# Shaping a Nanobody Against a PepSY Domain Protein

A phenylalanine on a β-strand offers a binder two kinds of grip: a flat ring to pack against and a backbone to hydrogen-bond with. One such residue marks this site on a PepSY domain-containing protein from Alphaproteobacteria, and the binder that meets it is a nanobody.

Target sequence: MVLVLLSLPPARAQQAEVKEAAQSFNCKPTKLEVMKQVTGRMPETLYKVSCATPKDAFVLVQCRNRTCTVIR

Starting nanobody: DVQLVESGGGLVQPGGSLRLSCAASGFTISNYIMSWFRQAPGKEREFIGAITSNGDRTYYAVSEKGRFTISRDNSKNTLYLQMNSLRPEDTAVYYCAANRYTRDETSPSADAYWGQGTLVTVSS

Structures and binding changes alike are computed from predicted interfaces, not measured. Numbering runs sequentially along each chain and follows no antibody scheme.

The phenylalanine is target F58, initially surrounded by binder F37, A97, N99 and W114. The binder's CDR3 loop also covers target F25, on a helix, while CDR1 and CDR2 reach target I71. Each candidate adds mutations to the template, the best nanobody so far.

## Candidate 1

N99→L with R103→L is predicted to be harmful. In the template, these CDR3 residues rest against target F58 and F25, respectively. Leucine seems a natural partner for aromatic rings, but the mutant cannot be placed reliably on the target, so the cause remains unclear.

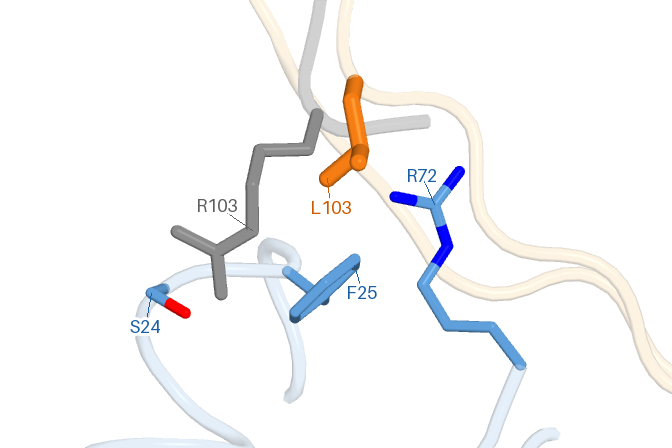
R103→L near target S24, F25 and R72, with the old side chain gray, the new one orange and target residues blue. Each close-up shows one of several predicted models, with close polar atoms joined by dashes; the text counts only contacts that most of the models share.

## Candidate 2

With S53→T, Y59→S and R103→Y, the nanobody is expected to be a much weaker binder. Serine removes the CDR2 ring that lies against target Q62 and I71, while the other mutations alter residues beside target R72 and F25. Lost packing is plausible, although no dependable complex emerges to confirm it.

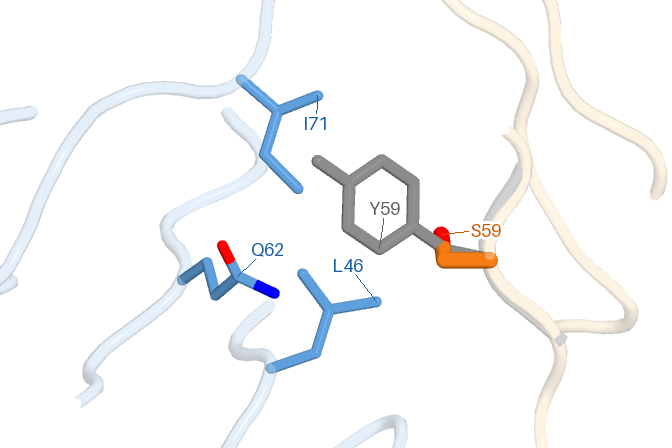
Y59→S overlaid on the template's pose, with target L46, Q62 and I71.

## Candidate 3

The combination of S53→T, R103→F, P108→N and A110→F is predicted to be harmful. All three original CDR3 residues meet target F25, with binder A110 doing so through its backbone. Adding rings while removing a proline may disturb the loop, but the new arrangement is uncertain.

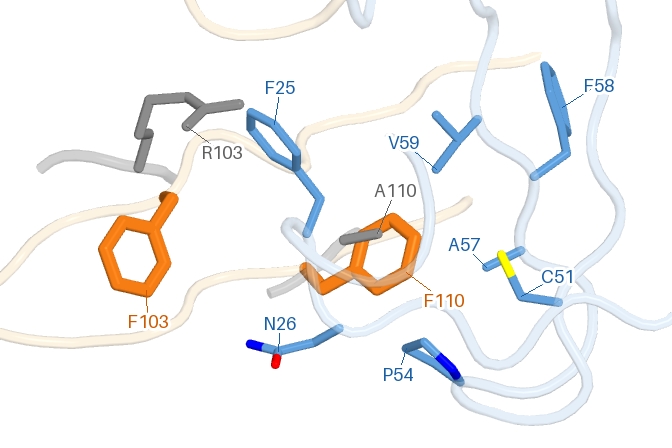
A110→F and R103→F among target F25, N26, P54 and F58.

## Candidate 4

I33→V, S109→P and A110→P give what is expected to be a stronger binder. In CDR1, V33 keeps contact with target I71 and adds R72. Binder P110 trades the backbone hydrogen bond to target F25 for packing against N26 and C27, while binder P109 only grazes the surface. Binder S107 gains a backbone hydrogen bond to target N26, and binder Y101 loses its bond to target F58.

Proline restricts backbone motion, so the pair may hold CDR3 in a suitable shape, though valine could also contribute. This candidate becomes the template.

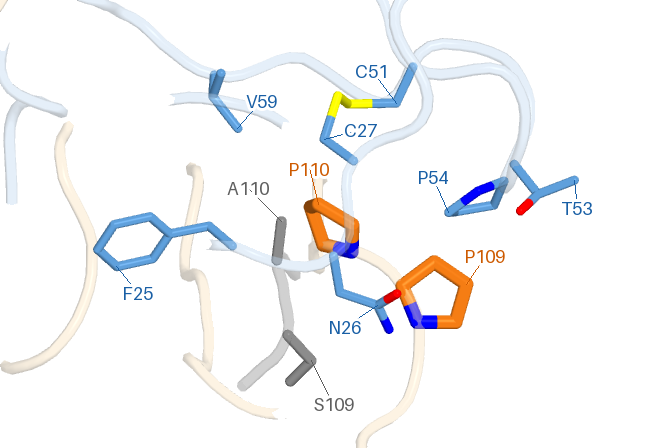
A110→P and S109→P beside target F25, N26, C27, T53 and P54.

## Candidate 5

Together, N99→W, D104→N and P110→Q are predicted to be very harmful. Tryptophan spreads across target P54, D56, A57 and F58 but gives up the hydrogen bond that the template's N99 makes to the F58 backbone. Glutamine loses proline's packing against target N26 and C27, and binder S107 loses its bond to N26. A new backbone bond from binder N104 to target S24 apparently cannot compensate.

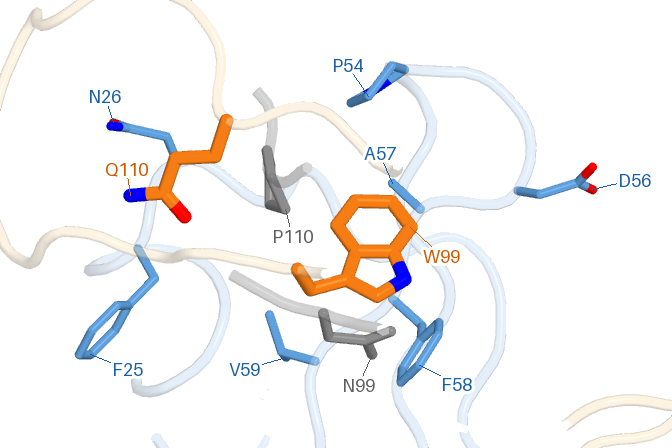
P110→Q and N99→W with target N26, P54, D56, A57 and F58.

## Candidate 6

A nanobody carrying V33→K, N99→W, Y101→W and R103→L is expected to be a far weaker binder. The template's V33 and Y101 cover largely nonpolar target surface, including V70 and I71. A charge and two bulky rings may fit poorly there and beside target F58, but the modelled complex is too uncertain to tell.

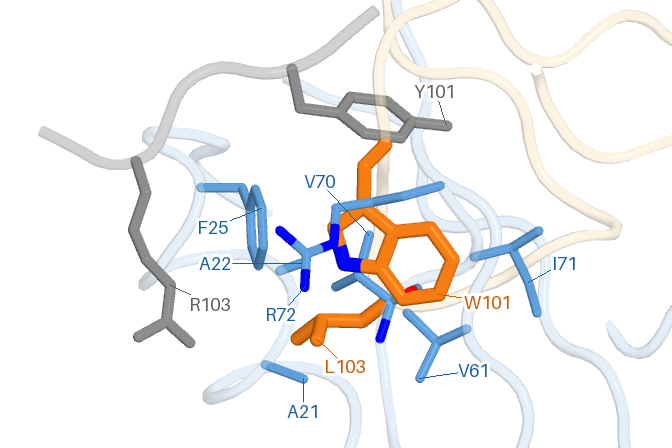
Y101→W and R103→L overlaid on the template's pose, near target F25, V70, I71 and R72.

## Candidate 7

The pair S53→W and A97→W is predicted to be harmful. Both tryptophans gain contacts: W53 packs and forms a backbone bond with target R72, and W97 extends beyond target F58 to D56 and A57. Elsewhere, however, binder Y101 loses target V70, binder P110 loses target C27, and binder W114 loses its hydrogen bond to target D56. The added bulk may displace its neighbours.

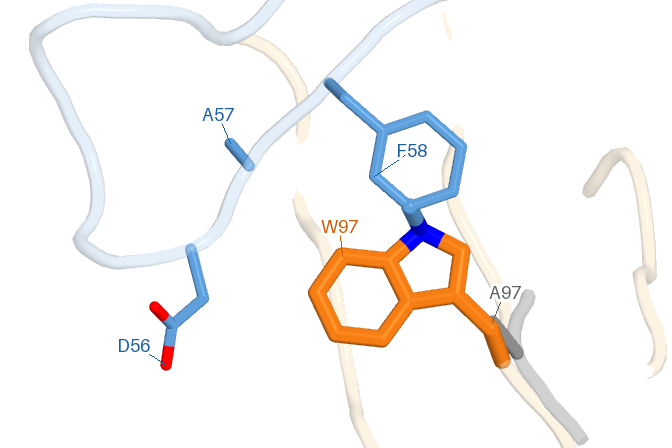
A97→W against target D56, A57 and F58.

## Candidate 8

V33→I, T52→S, Y101→I and T102→V are expected to make a weaker binder. Isoleucine at binder position 101 keeps target F25 and V70 but loses V59 and I71, which tyrosine reaches. Binder position 33 keeps its partners, and positions 52 and 102 remain marginal. Reduced coverage at 101 is therefore a reasonable suspect.

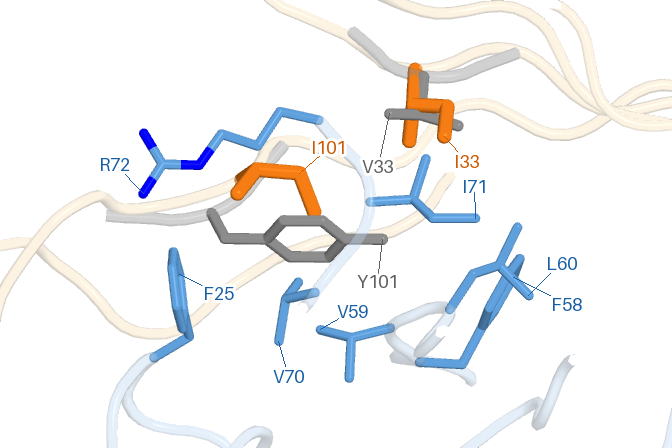
Y101→I and V33→I with target F25, V59, V70, I71 and R72.

## Candidate 9

Y101→V with S107→G is predicted to be helpful. Although small, valine contacts target F25, V59 and V70, and reaches R72 in place of I71. Unlike the earlier isoleucine, it retains target V59, suggesting that fit matters more than size. Glycine preserves the backbone bond to target N26, which requires no side chain.

Packing also shifts elsewhere: target F58 gains binder A112 and loses binder F37, while binder W114 reaches target K48. Both mutations enter the template.

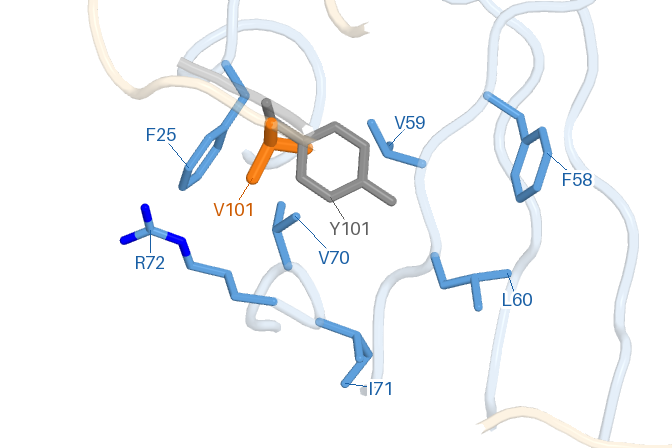
Y101→V among target F25, V59, V70, I71 and R72.

## Candidate 10

With D56→R, Y59→N, E105→S and D111→I, the design is expected to be a stronger binder. Binder N59 gives up tyrosine's contact with target I71, stays against L46 and hydrogen-bonds to Q62, a natural pairing of two amides. Binder S105 loosens a contact with target S24, and binder S53 loses a backbone bond to target R72.

Binder positions 56 and 111 have no lasting contacts before or after. The new hydrogen bond is the most visible explanation, although removing three negative charges could also matter. All four mutations carry forward.

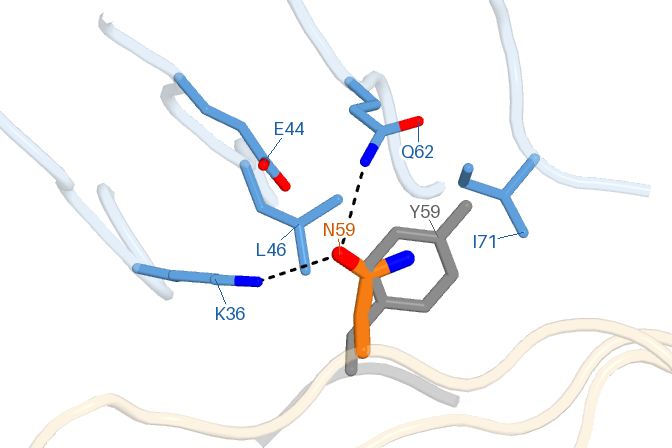
Y59→N beside target L46, Q62 and I71.

## Candidate 11

S53→T, N99→G and R103→K are predicted to be strongly harmful. Glycine deletes the side chain that engages target F58 and may loosen CDR3. The other mutations, near target R72 and F25, are chemically milder, but without a trustworthy structure their effects cannot be dismissed.

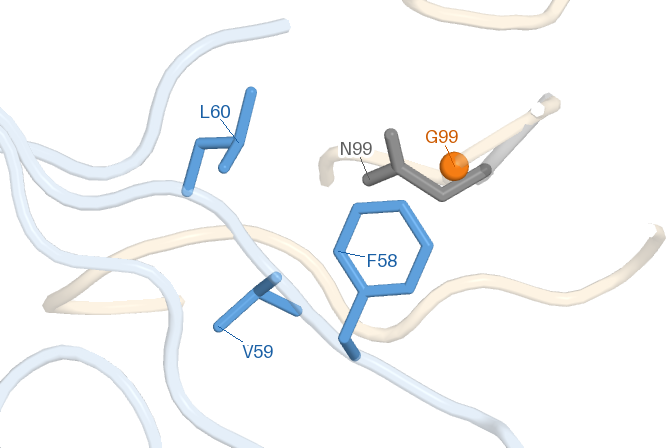
N99→G overlaid on the template's pose, with target F58, V59 and L60.

## Candidate 12

Combining N99→Y, R103→E and P109→S is expected to yield a much weaker binder. The replaced residues contact target F58, F25 and P54, respectively, so CDR3 changes in bulk, charge and stiffness at once. How the altered loop would sit is unresolved.

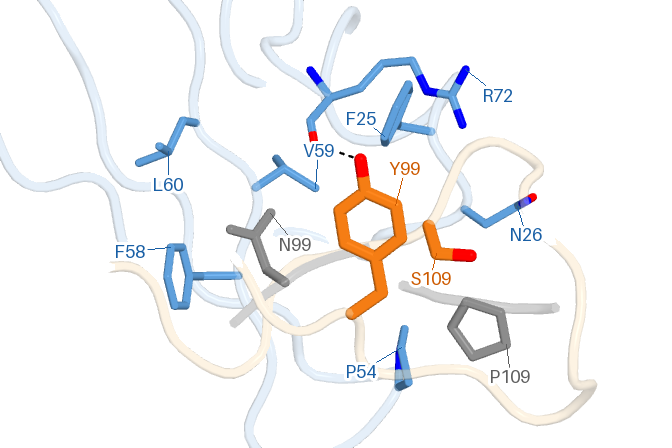
N99→Y and P109→S near target F25, P54 and F58.

## Candidate 13

The set V101→Y, R103→E and P109→E is predicted to be harmful. Its contacts look attractive: binder Y101 hydrogen-bonds to the backbone of target I71, binder E103 forms a salt bridge with target R72, and binder E109 hydrogen-bonds to target T53. Binder N59 does lose target L46, but the contacts do not clearly explain the result. The new polar pairs may not repay the cost of shedding water.

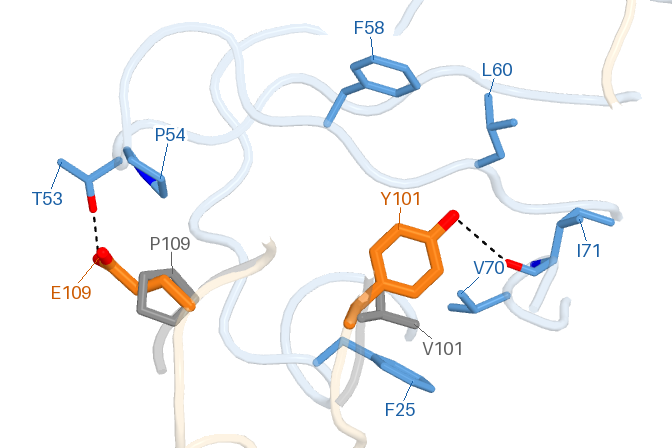
V101→Y and P109→E with target F25, T53, P54, V70 and I71.

## Candidate 14

After S35→G, N59→S, T106→V and G107→P, the nanobody is expected to be a far weaker binder. Serine at binder position 59 seems too short, losing both the hydrogen bond to target Q62 and firm contact with L46. Binder G35 drops a faint contact with target L60. Binder P107 retains the backbone bond to target N26, and binder V106 stays clear of the interface.

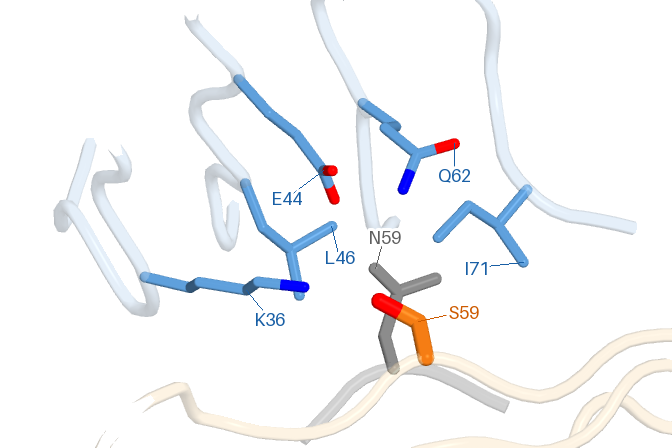
N59→S near target K36, E44, L46 and Q62.

## Candidate 15

T52→S, N59→Y and T102→V are predicted to be harmful. The restored tyrosine lies against target Q62 and I71 but lacks asparagine's hydrogen bond and its contact with target L46. Binder positions 52 and 102 only skim the target in either form, which points tentatively to position 59.

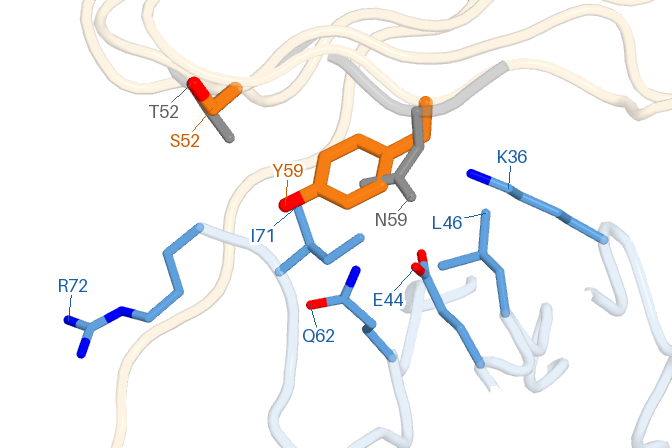
N59→Y and T52→S beside target L46, Q62, I71 and R72.

## Candidate 16

Pairing T52→W with N59→G is predicted to be very harmful. Tryptophan settles against target I71, but glycine abandons target L46 and Q62. Extra packing in one part of CDR2 apparently cannot replace what asparagine supplies in another.

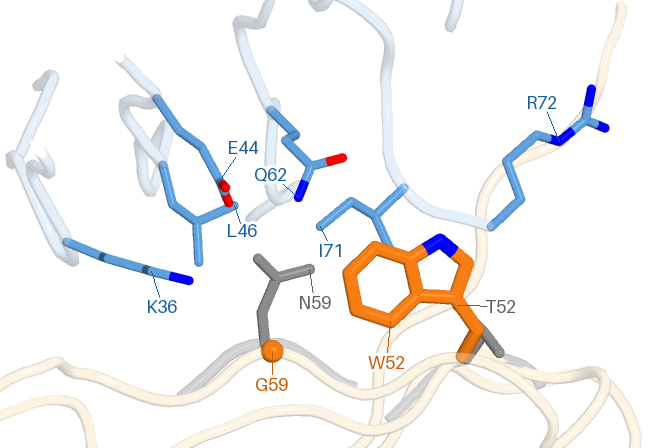
N59→G and T52→W with target L46, Q62, I71 and R72.

## Candidate 17

The variant with T52→Y, N59→Y and A97→S is expected to be a weaker binder. Binder Y52 meets target I71, and binder S97 stays against target F58. Binder Y59 packs broadly and hydrogen-bonds to target K36 and E44 instead of Q62. The wider footprint does not explain the outcome; losing the Q62 bond or placing a hydroxyl beside F58 might.

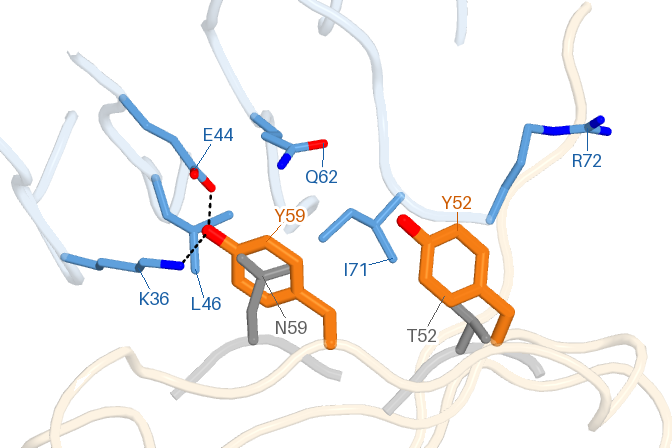
N59→Y and T52→Y among target K36, E44, L46, Q62 and I71.

## What the target favors

The best design is candidate 10, which is expected to be a much stronger binder than the starting nanobody. It carries I33→V, D56→R, Y59→N, Y101→V, E105→S, S107→G, S109→P, A110→P and D111→I.

Final sequence: DVQLVESGGGLVQPGGSLRLSCAASGFTISNYVMSWFRQAPGKEREFIGAITSNGRRTNYAVSEKGRFTISRDNSKNTLYLQMNSLRPEDTAVYYCAANRVTRDSTGPPPIAYWGQGTLVTVSS

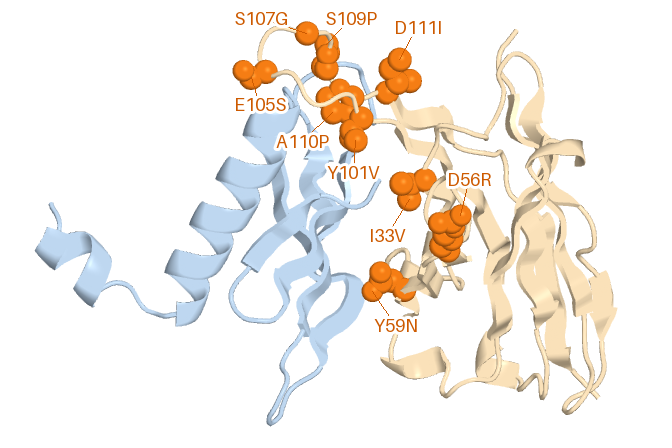
The final complex, with the target pale blue, the binder pale orange and side chains that differ from the start as orange spheres.

The predictions favor compact side chains around the target's two phenylalanines. At target F58, binder A97 and A112 supply small nonpolar surfaces beside framework W114, while binder N99 hydrogen-bonds to the backbone. At target F25, the preferred design uses V101 and R103. Every candidate that replaces binder N99 or R103 is predicted to be weaker, though none changes either residue alone.

Around this core, the predictions favor binder prolines at 109 and 110 against target P54 and C27, a backbone bond from binder G107 to target N26, and binder V33 against target I71 and R72. Binder position 59 appears to suit an amide that reaches target Q62 while touching L46. Because the mutations arrive in groups, these individual preferences remain inferences.

The predictions disfavor combinations that shrink binder position 59 to serine or glycine, or that put large rings at binder positions 52, 53, 97 or 99. On this surface, preserving close packing and well-placed hydrogen bonds is expected to do more than simply adding contacts.